Antibody Fv design against the transcriptional regulator YkgD

This site on YkgD, from Enterobacteriaceae, asks a binder to cover nonpolar surface while satisfying the charged groups beside it. The target's M53, P54 and L36 offer packing surface, whereas E52, R76, E107 and exposed loop backbone need polar partners or water. A structure prediction model supplies every structure and binding change described here, and none is measured.

Target sequence: MDALSRLLMLNAPQGTIDKNCVLGSDWQLPHGAGELSVIRWHALTQGAAKLEMPTGEIFTLRPGNVVLLPQNSAHRLSHVDNESTCIVCGTLRLQHSARYFLTSLPETLFFSTG

Starting Fv: VH: QVQLQESGPGLVAPSQSLSITCTVSGFSLTDYVVNWVRQPPGKGLEWLGMITPGGMTVYNSALKSRLSISKDNSKSQVFLKMNSLHTDDTARYYCARLEKGNMAYWGQGTTLTVSS VL: DIVLTQSPASLSASVGETVTITCRASGNINNRLAWYQQKQGKSPQLLVYSASNLADGVPSRFSGSGSGTQYSLKINSLQPEDFGSYYCQHAYGNSPTFGGGTKLEIK

A model of the two together, with the target as the first chain:
């Protein structure tokens, strides 16, 4: 069992789930930086999105991609093309002590379900 | 050649607003993050905020309610605005280009004095 | 947020001496630490990035080290141009944070 899975099992995390469906070529969803004990995540279910990090790095998300932000860094999601886009957004709140482990993880963790 | 140059009003009264312009050359604002940093006289460096190629802004949480950063890519200019100035805001204000997490290129800075 | 504690706050040394400045982080910053030199009246200049990599043009008498929460900048055989202020900085998580600085003065 990896260290992230062990941390989640021991800390009984709490979270929220949002869903945002946006259309067209002129959308963006800014997210401010947040608490270090909170993991922010986004799952793309339809269309495509760009993820921009404070480093200036840009990543492309496709349906089935999930990104976690273990340090709850500021970021922005935005349109790629004129595609209809659906994104599920949420957080995972851990105990305050988890922040020391989370800072050892990369700024972004990407997963594909498909 | 990468260059950044700050320009501002020099002297401002308390409770007024500050506007400082960073003019860049040798690179495009669509490619690099620009940071704002200040330094009170005889004191250390304090990060104020940043603006990314896509226009995302991030601010120092202690100052967030008073700060606004924007840019005009076509003019190669980044703007720092700060409201409700105090004498404690007296400092040299720098803009700096971020490259892979580091501020390798800095302007010469511009001094703001907040005094009645 | 991660806080950087830099020590000492000031340091007096002679040309030719070797000095070490430390930077302690309140959490693991995974070697994402930079060191800057600021000479009197000048803008900061990048010396070290990623904890131990020298920036272009920086003399080899400078070296960075450390990991996790503890980091150091070492200056071997001080030269007259090395006197000034030194700052550590991280860019992990929410926002860049600078240490409080170390003023290096000629003895």
């Amino acid at each position: 069992m990896d260290a992230l899975s062990r941390l989640l099992m021991l800390n009984a995390p709490q979270g929220t789930i949002d869903k945002n469906c946006v259309l067209g070529s002129d959308w963006q969803l800014p997210h401010g930086a947040g608490e270090l004990s909170v993991i922010r995540w986004h799952a793309l279910t339809q269309g495509a999105a760009k993820l921009e990090m404070p480093t200036g790095e840009i990543f492309t998300l496709r349906p089935g991609n999930v990104v976690l932000l273990p340090q709850n860094s500021a970021h922005r999601l935005s349109h790629v093309d004129n595609e209809s886009t659906c994104i599920v957004c949420g957080t995972l709140r851990l105990q305050h002590s988890a922040r020391y482990f989370l800072t050892s993880l990369p700024e972004t963790l990407f997963f594909s379900t498909g | 050649q990468v260059q950044l140059q700050e320009s501002g009003p020099g002297l401002v009264a308390p409770s007024q607003s500050l506007s400082i312009t960073c003019t860049v050359s040798g690179f495009s604002l669509t490619d690099y993050v620009v940071n704002w940093v200040r330094q009170p006289p005889g004191k250390g460096l304090e990060w104020l905020g940043m603006i990314t190629p896509g226009g995302m802004t991030v601010y120092n949480s202690a100052l967030k309610s008073r700060l606004s950063i924007s840019k005009d890519n076509s003019k190669s200019q980044v703007f720092l605005k700060m409201n409700s100035l105090h004498t404690d805001d007296t400092a040299r204000y720098y803009c700096a280009r971020l490259e892979k997490g580091n501020m390798a290129y800095w302007g010469q800075g511009t001094t703001l004095t907040v005094s009645s | 947020d991660i806080v950087l504690t830099q020590s000492p706050a000031s340091l007096s040394a002679s040309v030719g001496e070797t000095v070490t400045i430390t930077c302690r982080a309140s959490g693991n910053i995974n070697n994402r630490l930079a060191w800057y030199q600021q000479k009197q009246g000048k803008s900061p200049q990048l010396l070290v990035y990623s904890a131990s990599n020298l920036a272009d043009g920086v003399p080899s008498r400078f070296s960075g080290s450390g990991s996790g929460t503890q980091y150091s900048l070492k200056i071997n055989s001080l030269q007259p141009e090395d006197f000034g202020s030194y700052y550590c900085q991280h860019a992990y998580g929410n926002s860049p944070t600078f240490g409080g600085g170390t003023k290096l003065e000629i003895k």

Numbering is sequential along each chain. Antibody residues are marked heavy or light, and unmarked residues belong to the target. Each variant is built on the running best, initially the starting Fv.

The predicted binding call for heavy T52V + heavy G54D + light G93T is a large loss. Originally, heavy T52 in CDR-H2 hydrogen-bonds to E52, the heavy G54 backbone bonds to E52 and R76, and the light G93 backbone in CDR-L3 bonds to S73 and E107. The variant has no reliable pose. Removing a hydroxyl and adding an acid near E52 could both hurt, but the substitutions cannot be judged separately.

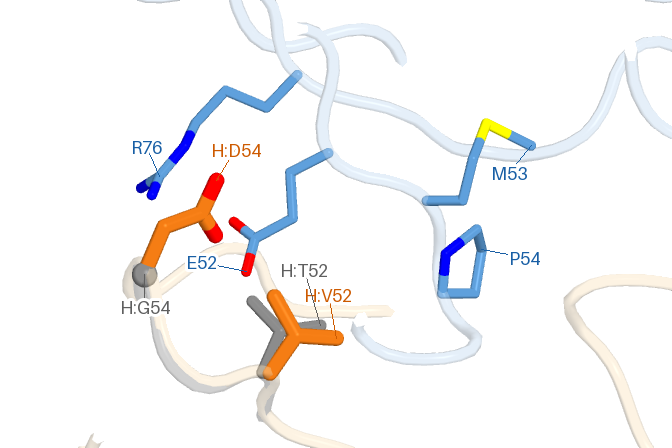
Heavy T52V + heavy G54D near E52, P54 and R76, laid onto the earlier pose, with old side chains gray, new ones orange and target residues blue. Dashes in these pictures mark polar contacts in a single prediction; the description keeps to bonds found in a majority of the models.

Next to the running best, the light N94Y variant is predicted to bind far worse. The CDR-L3 asparagine rests against A33, and with tyrosine the model cannot place the antibody with confidence. The ring may be too large for this spot.

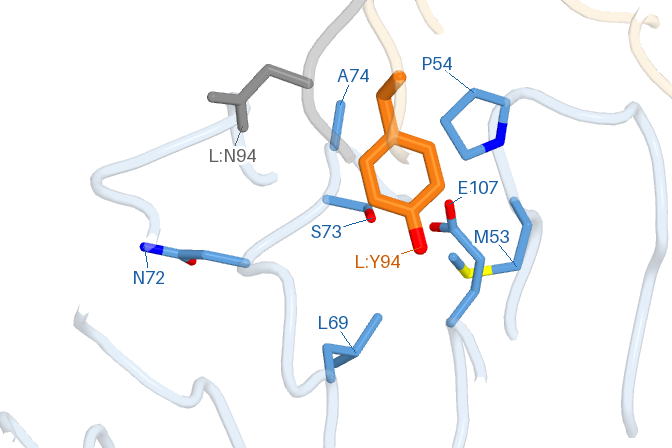
Light N94Y overlaid on the earlier pose, near P54, S73 and E107.

Model output for light R32Y: severely impaired binding. The CDR-L1 arginine forms a salt bridge with E107, and no dependable complex emerges without it here. Tyrosine cannot balance the glutamate's charge, and its rigid ring may also fit poorly.

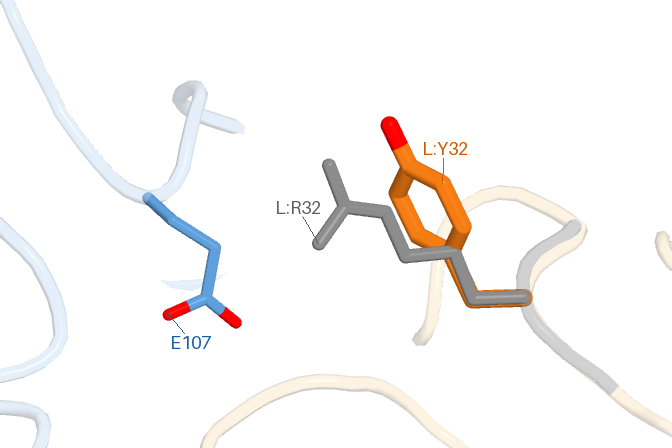
Light R32Y overlaid on the earlier pose, beside E107.

Light A91T versus the running best: the variant is predicted to bind tighter. This CDR-L3 alanine only grazes E107, and threonine makes no lasting target contact. Elsewhere, heavy T52 and heavy V58 gain packing on P54 and light N28 on S104, while light Y92 loses its bond to the L105 backbone. The benefit seems indirect, perhaps a shift in how the loops sit. The substitution is carried forward.

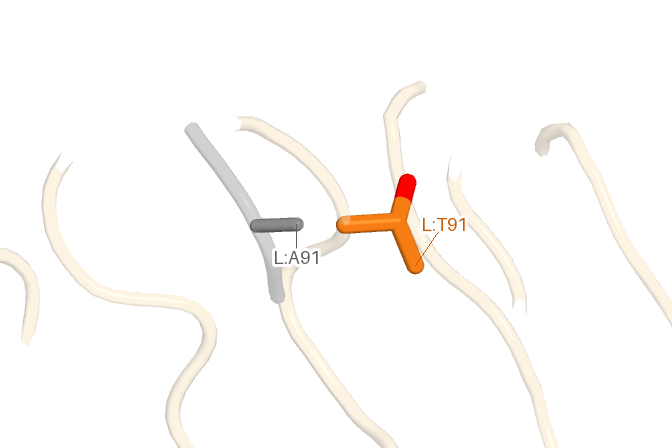
Light A91T, with no target residue near enough to draw.

Following heavy G101K + light N28S + light G93M, the binder is expected to hold the target more tightly. Heavy G101 in CDR-H3 has no stable contact, whereas lysine lies against T55 and forms a salt bridge with E107. Light M93 trades the glycine's backbone bond to E107 for packing across M53, P54, T55, S73 and E107. Light S28 keeps the backbone bond to T103 but not the packing on S104. Heavy V33 also meets T55 and light R32 pairs with E107, though light Y92 and light N94 lose contacts with E107 and A74, respectively. Charge pairing and added packing plausibly help, but credit belongs to the set, which is kept.

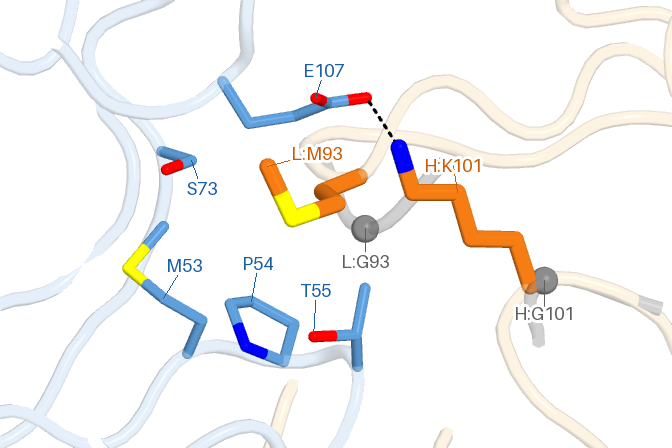
Light G93M + heavy G101K with M53, P54, T55, S73 and E107.

Binder with light S28Y: a weaker predicted hit than the running best. Serine and tyrosine make the same backbone hydrogen bond to T103. The ring adds no contact, and the contacts do not explain the decline.

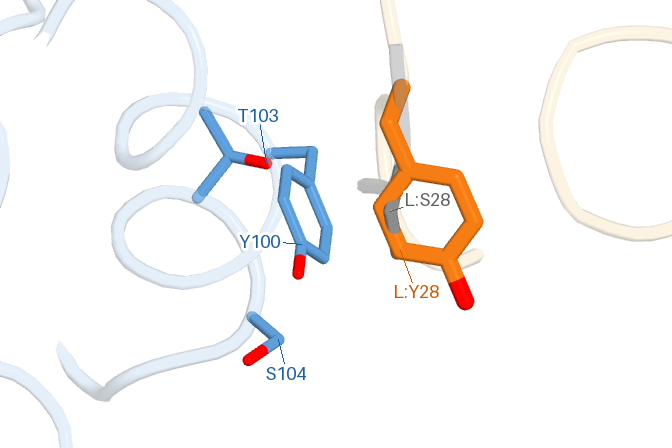
Light S28Y beside Y100, T103 and S104.

The computed binding call for light Y92V is a gain. The CDR-L3 tyrosine packs against L36, Q71 and T103, while valine only brushes L36. Heavy M56 now reaches E52, heavy V58 meets A74 and light S28 meets Y100. Heavy L98 loses its packing on T55, and light M93 leaves M53 and P54. Removing the ring may let the surrounding loops settle better, so a residue with many contacts is not necessarily the best choice. This becomes the running best.

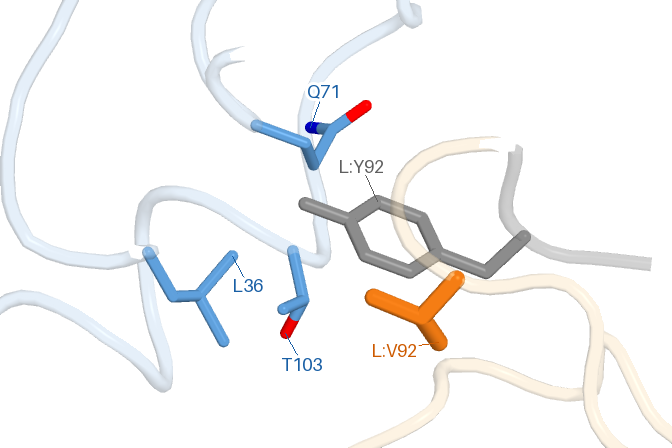
Light Y92V with L36, Q71 and T103.

Next to the running best, the heavy G54K + light S28F + light N94T variant is modelled as binding worse. Heavy K54 packs against E52 and I58 and keeps the backbone bond to R76, but drops the one to E52. Light F28 still contacts Y100 and bonds to T103 through backbone. Light N94 by now bonds to S73 and E107, and threonine retains only its packing on P54. Light M93 also loses its bond to S73. The missing hydrogen bonds probably outweigh the new packing, though no single substitution can be blamed.

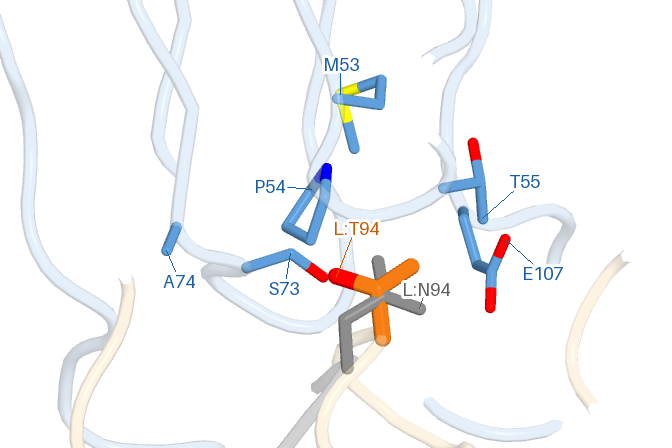
Light N94T near P54, S73 and E107.

Model output for light R32T + light M93R: impaired binding. Light R32 bonds to the backbone of T103 and L105, which the short threonine does not reach. Light R93 preserves the packing on L36 and Q71, exchanging the S73 bond for bonds to the G34 and N72 backbone. Light S28 and light N30 lose their bonds to T103, and heavy K101 leaves T55. The new bonds apparently do not make up for a loosened CDR-L1.

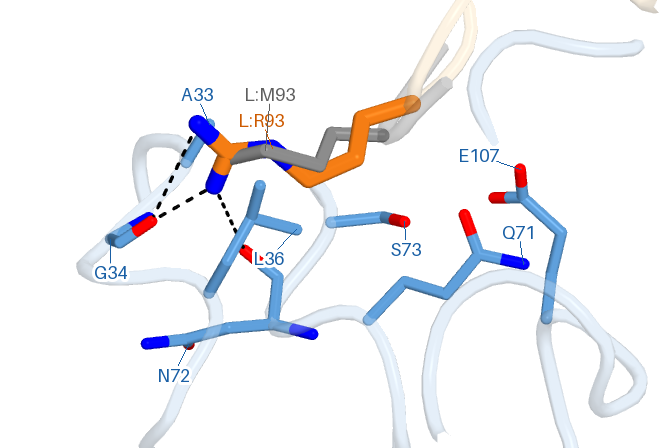
Light M93R with G34, L36, Q71, N72 and S73.

Heavy L98Q + light S95I versus the running best: the prediction is tighter binding. The CDR-H3 leucine makes only glancing contact with P54 and T55, whereas glutamine hydrogen-bonds to the P54 backbone. Light position 95 just skims A33 with either residue. Heavy P53 gains packing on G56 and light M93 on A33 and G34, while heavy V58 leaves P54. An amide suits an exposed backbone carbonyl, making glutamine the likelier contributor, although it is not tested alone. Both substitutions are carried forward.

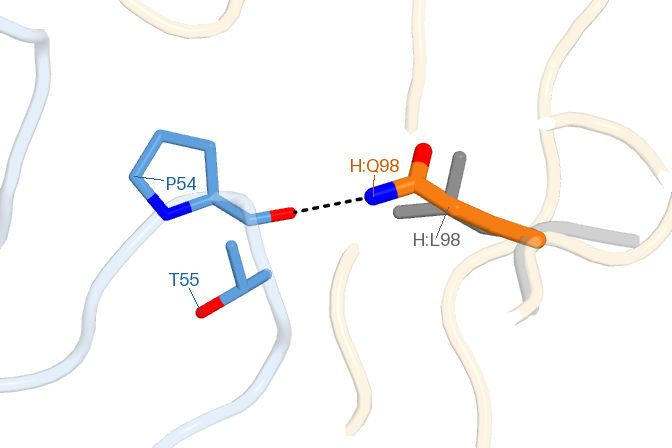
Heavy L98Q beside P54 and T55.

Following heavy V33D, the binder is expected to bind much less tightly. The CDR-H1 valine packs against T55, and the aspartate variant yields no trustworthy pose. Burying a carboxylate in place of a nonpolar side chain is a likely cost.

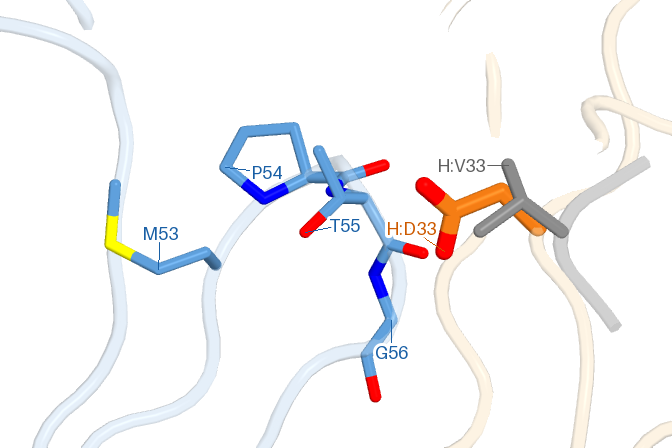
Heavy V33D overlaid on the earlier pose, near P54, T55 and G56.

Binder with heavy G54L + heavy K101R: a predicted hit comparable to the running best. Heavy L54 keeps the backbone bonds to E52 and R76 and adds packing on E52 and I58. Heavy R101 reproduces the lysine's T55 contact and E107 salt bridge. Heavy T52 gains packing on E52, but light R32 loses its salt bridge and light M93 leaves A33 and G34. Gains and losses seem to cancel, and the pair is not adopted.

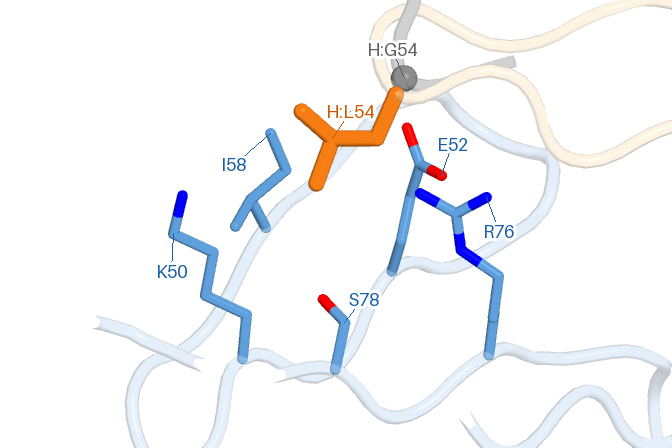
Heavy G54L with E52, I58 and R76.

The predicted binding call for heavy T52Y + heavy P53R + light N94H is a large loss. In the running best, heavy T52 bonds to E52, heavy P53 rests on G56, and light N94 bonds to S73 and E107. The model finds no convincing arrangement for the variant. Larger side chains could crowd both loops, and losing proline may loosen CDR-H2, but the cause is unresolved.

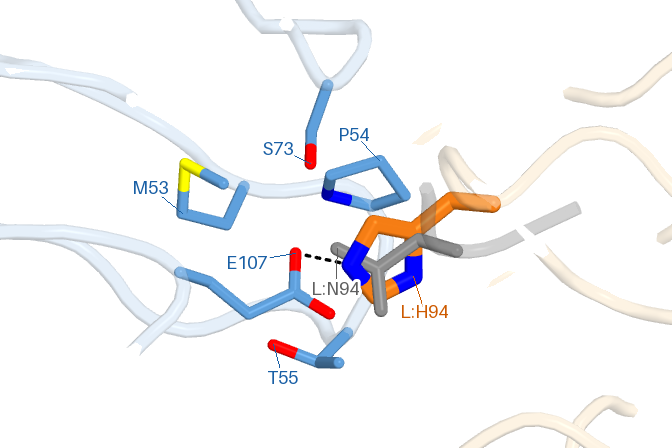
Light N94H near P54, S73 and E107.

Next to the running best, the heavy Q98Y + light M93Y variant is predicted to bind far worse. Heavy Y98 only grazes P54, without the glutamine's hydrogen bond. Light Y93 keeps the L36 packing and S73 bond but gives up A33, G34 and Q71. Heavy V58 regains P54, yet heavy V33 leaves T55, and light N30 and light N94 lose their bonds to T103 and E107, respectively. Rigid rings may follow this surface less well than the flexible side chains they replace.

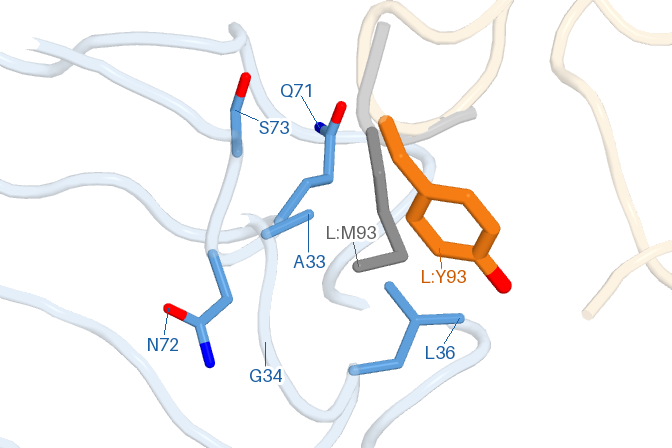
Light M93Y with A33, G34, L36, Q71 and S73.

Model output for heavy V33I + heavy T52P + light N94T: severely impaired binding. The original residues supply packing on T55 and P54 and hydrogen bonds to E52, S73 and E107, and the variant has no credible pose. An earlier variant containing light T94 still docks, which casts suspicion on the heavy substitutions, particularly a proline that cannot donate a bond to E52.

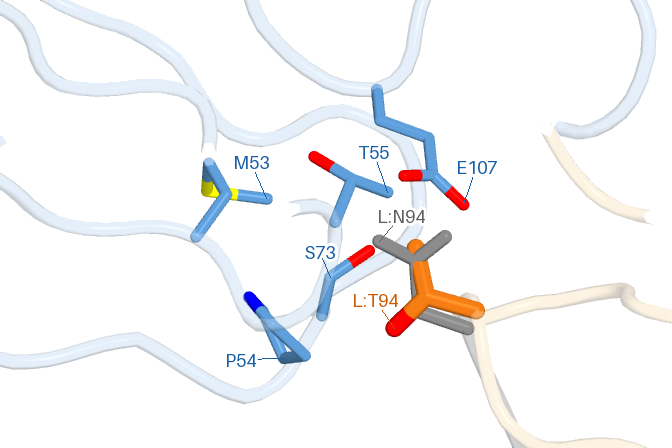
Light N94T near M53, P54, S73 and E107.

The best design overall carries heavy L98Q + heavy G101K + light N28S + light A91T + light Y92V + light G93M + light S95I. It has a confidently modelled interface and is predicted to bind far better than the starting Fv.

Final Fv: VH: QVQLQESGPGLVAPSQSLSITCTVSGFSLTDYVVNWVRQPPGKGLEWLGMITPGGMTVYNSALKSRLSISKDNSKSQVFLKMNSLHTDDTARYYCARQEKKNMAYWGQGTTLTVSS VL: DIVLTQSPASLSASVGETVTITCRASGSINNRLAWYQQKQGKSPQLLVYSASNLADGVPSRFSGSGSGTQYSLKINSLQPEDFGSYYCQHTVMNIPTFGGGTKLEIK

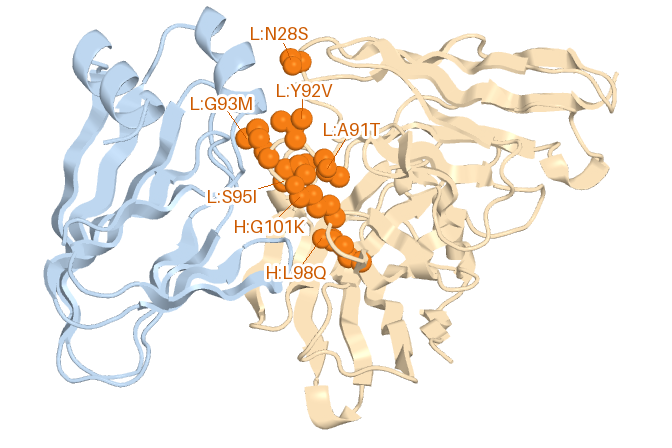
The final complex, with the target pale blue, the binder pale orange and side chains that differ from the start as orange spheres.

The predictions favor covering the target's E52 to G56 stretch with the heavy chain: threonine at heavy 52 to bond with E52, valine at heavy 33 against T55, and glutamine at heavy 98 for the P54 backbone. Heavy M50 and heavy M56 supply nonpolar packing throughout, though neither is varied. Heavy 54 bonds through its backbone and appears to have room for leucine. Around E107, the predictions favor arginine at light 32, lysine or arginine at heavy 101, and asparagine at light 94. Light 93 suits a flexible methionine reaching A33, G34, L36 and Q71, next to compact threonine and valine at light 91 and 92. Light S28 and light N30 provide small polar partners for T103.

The predictions argue against an acid at heavy 33 and tyrosine at light 28, 32 or 94. Replacing heavy T52 and placing rings at heavy 98 and light 93 also fare poorly, though that evidence comes only from combined substitutions.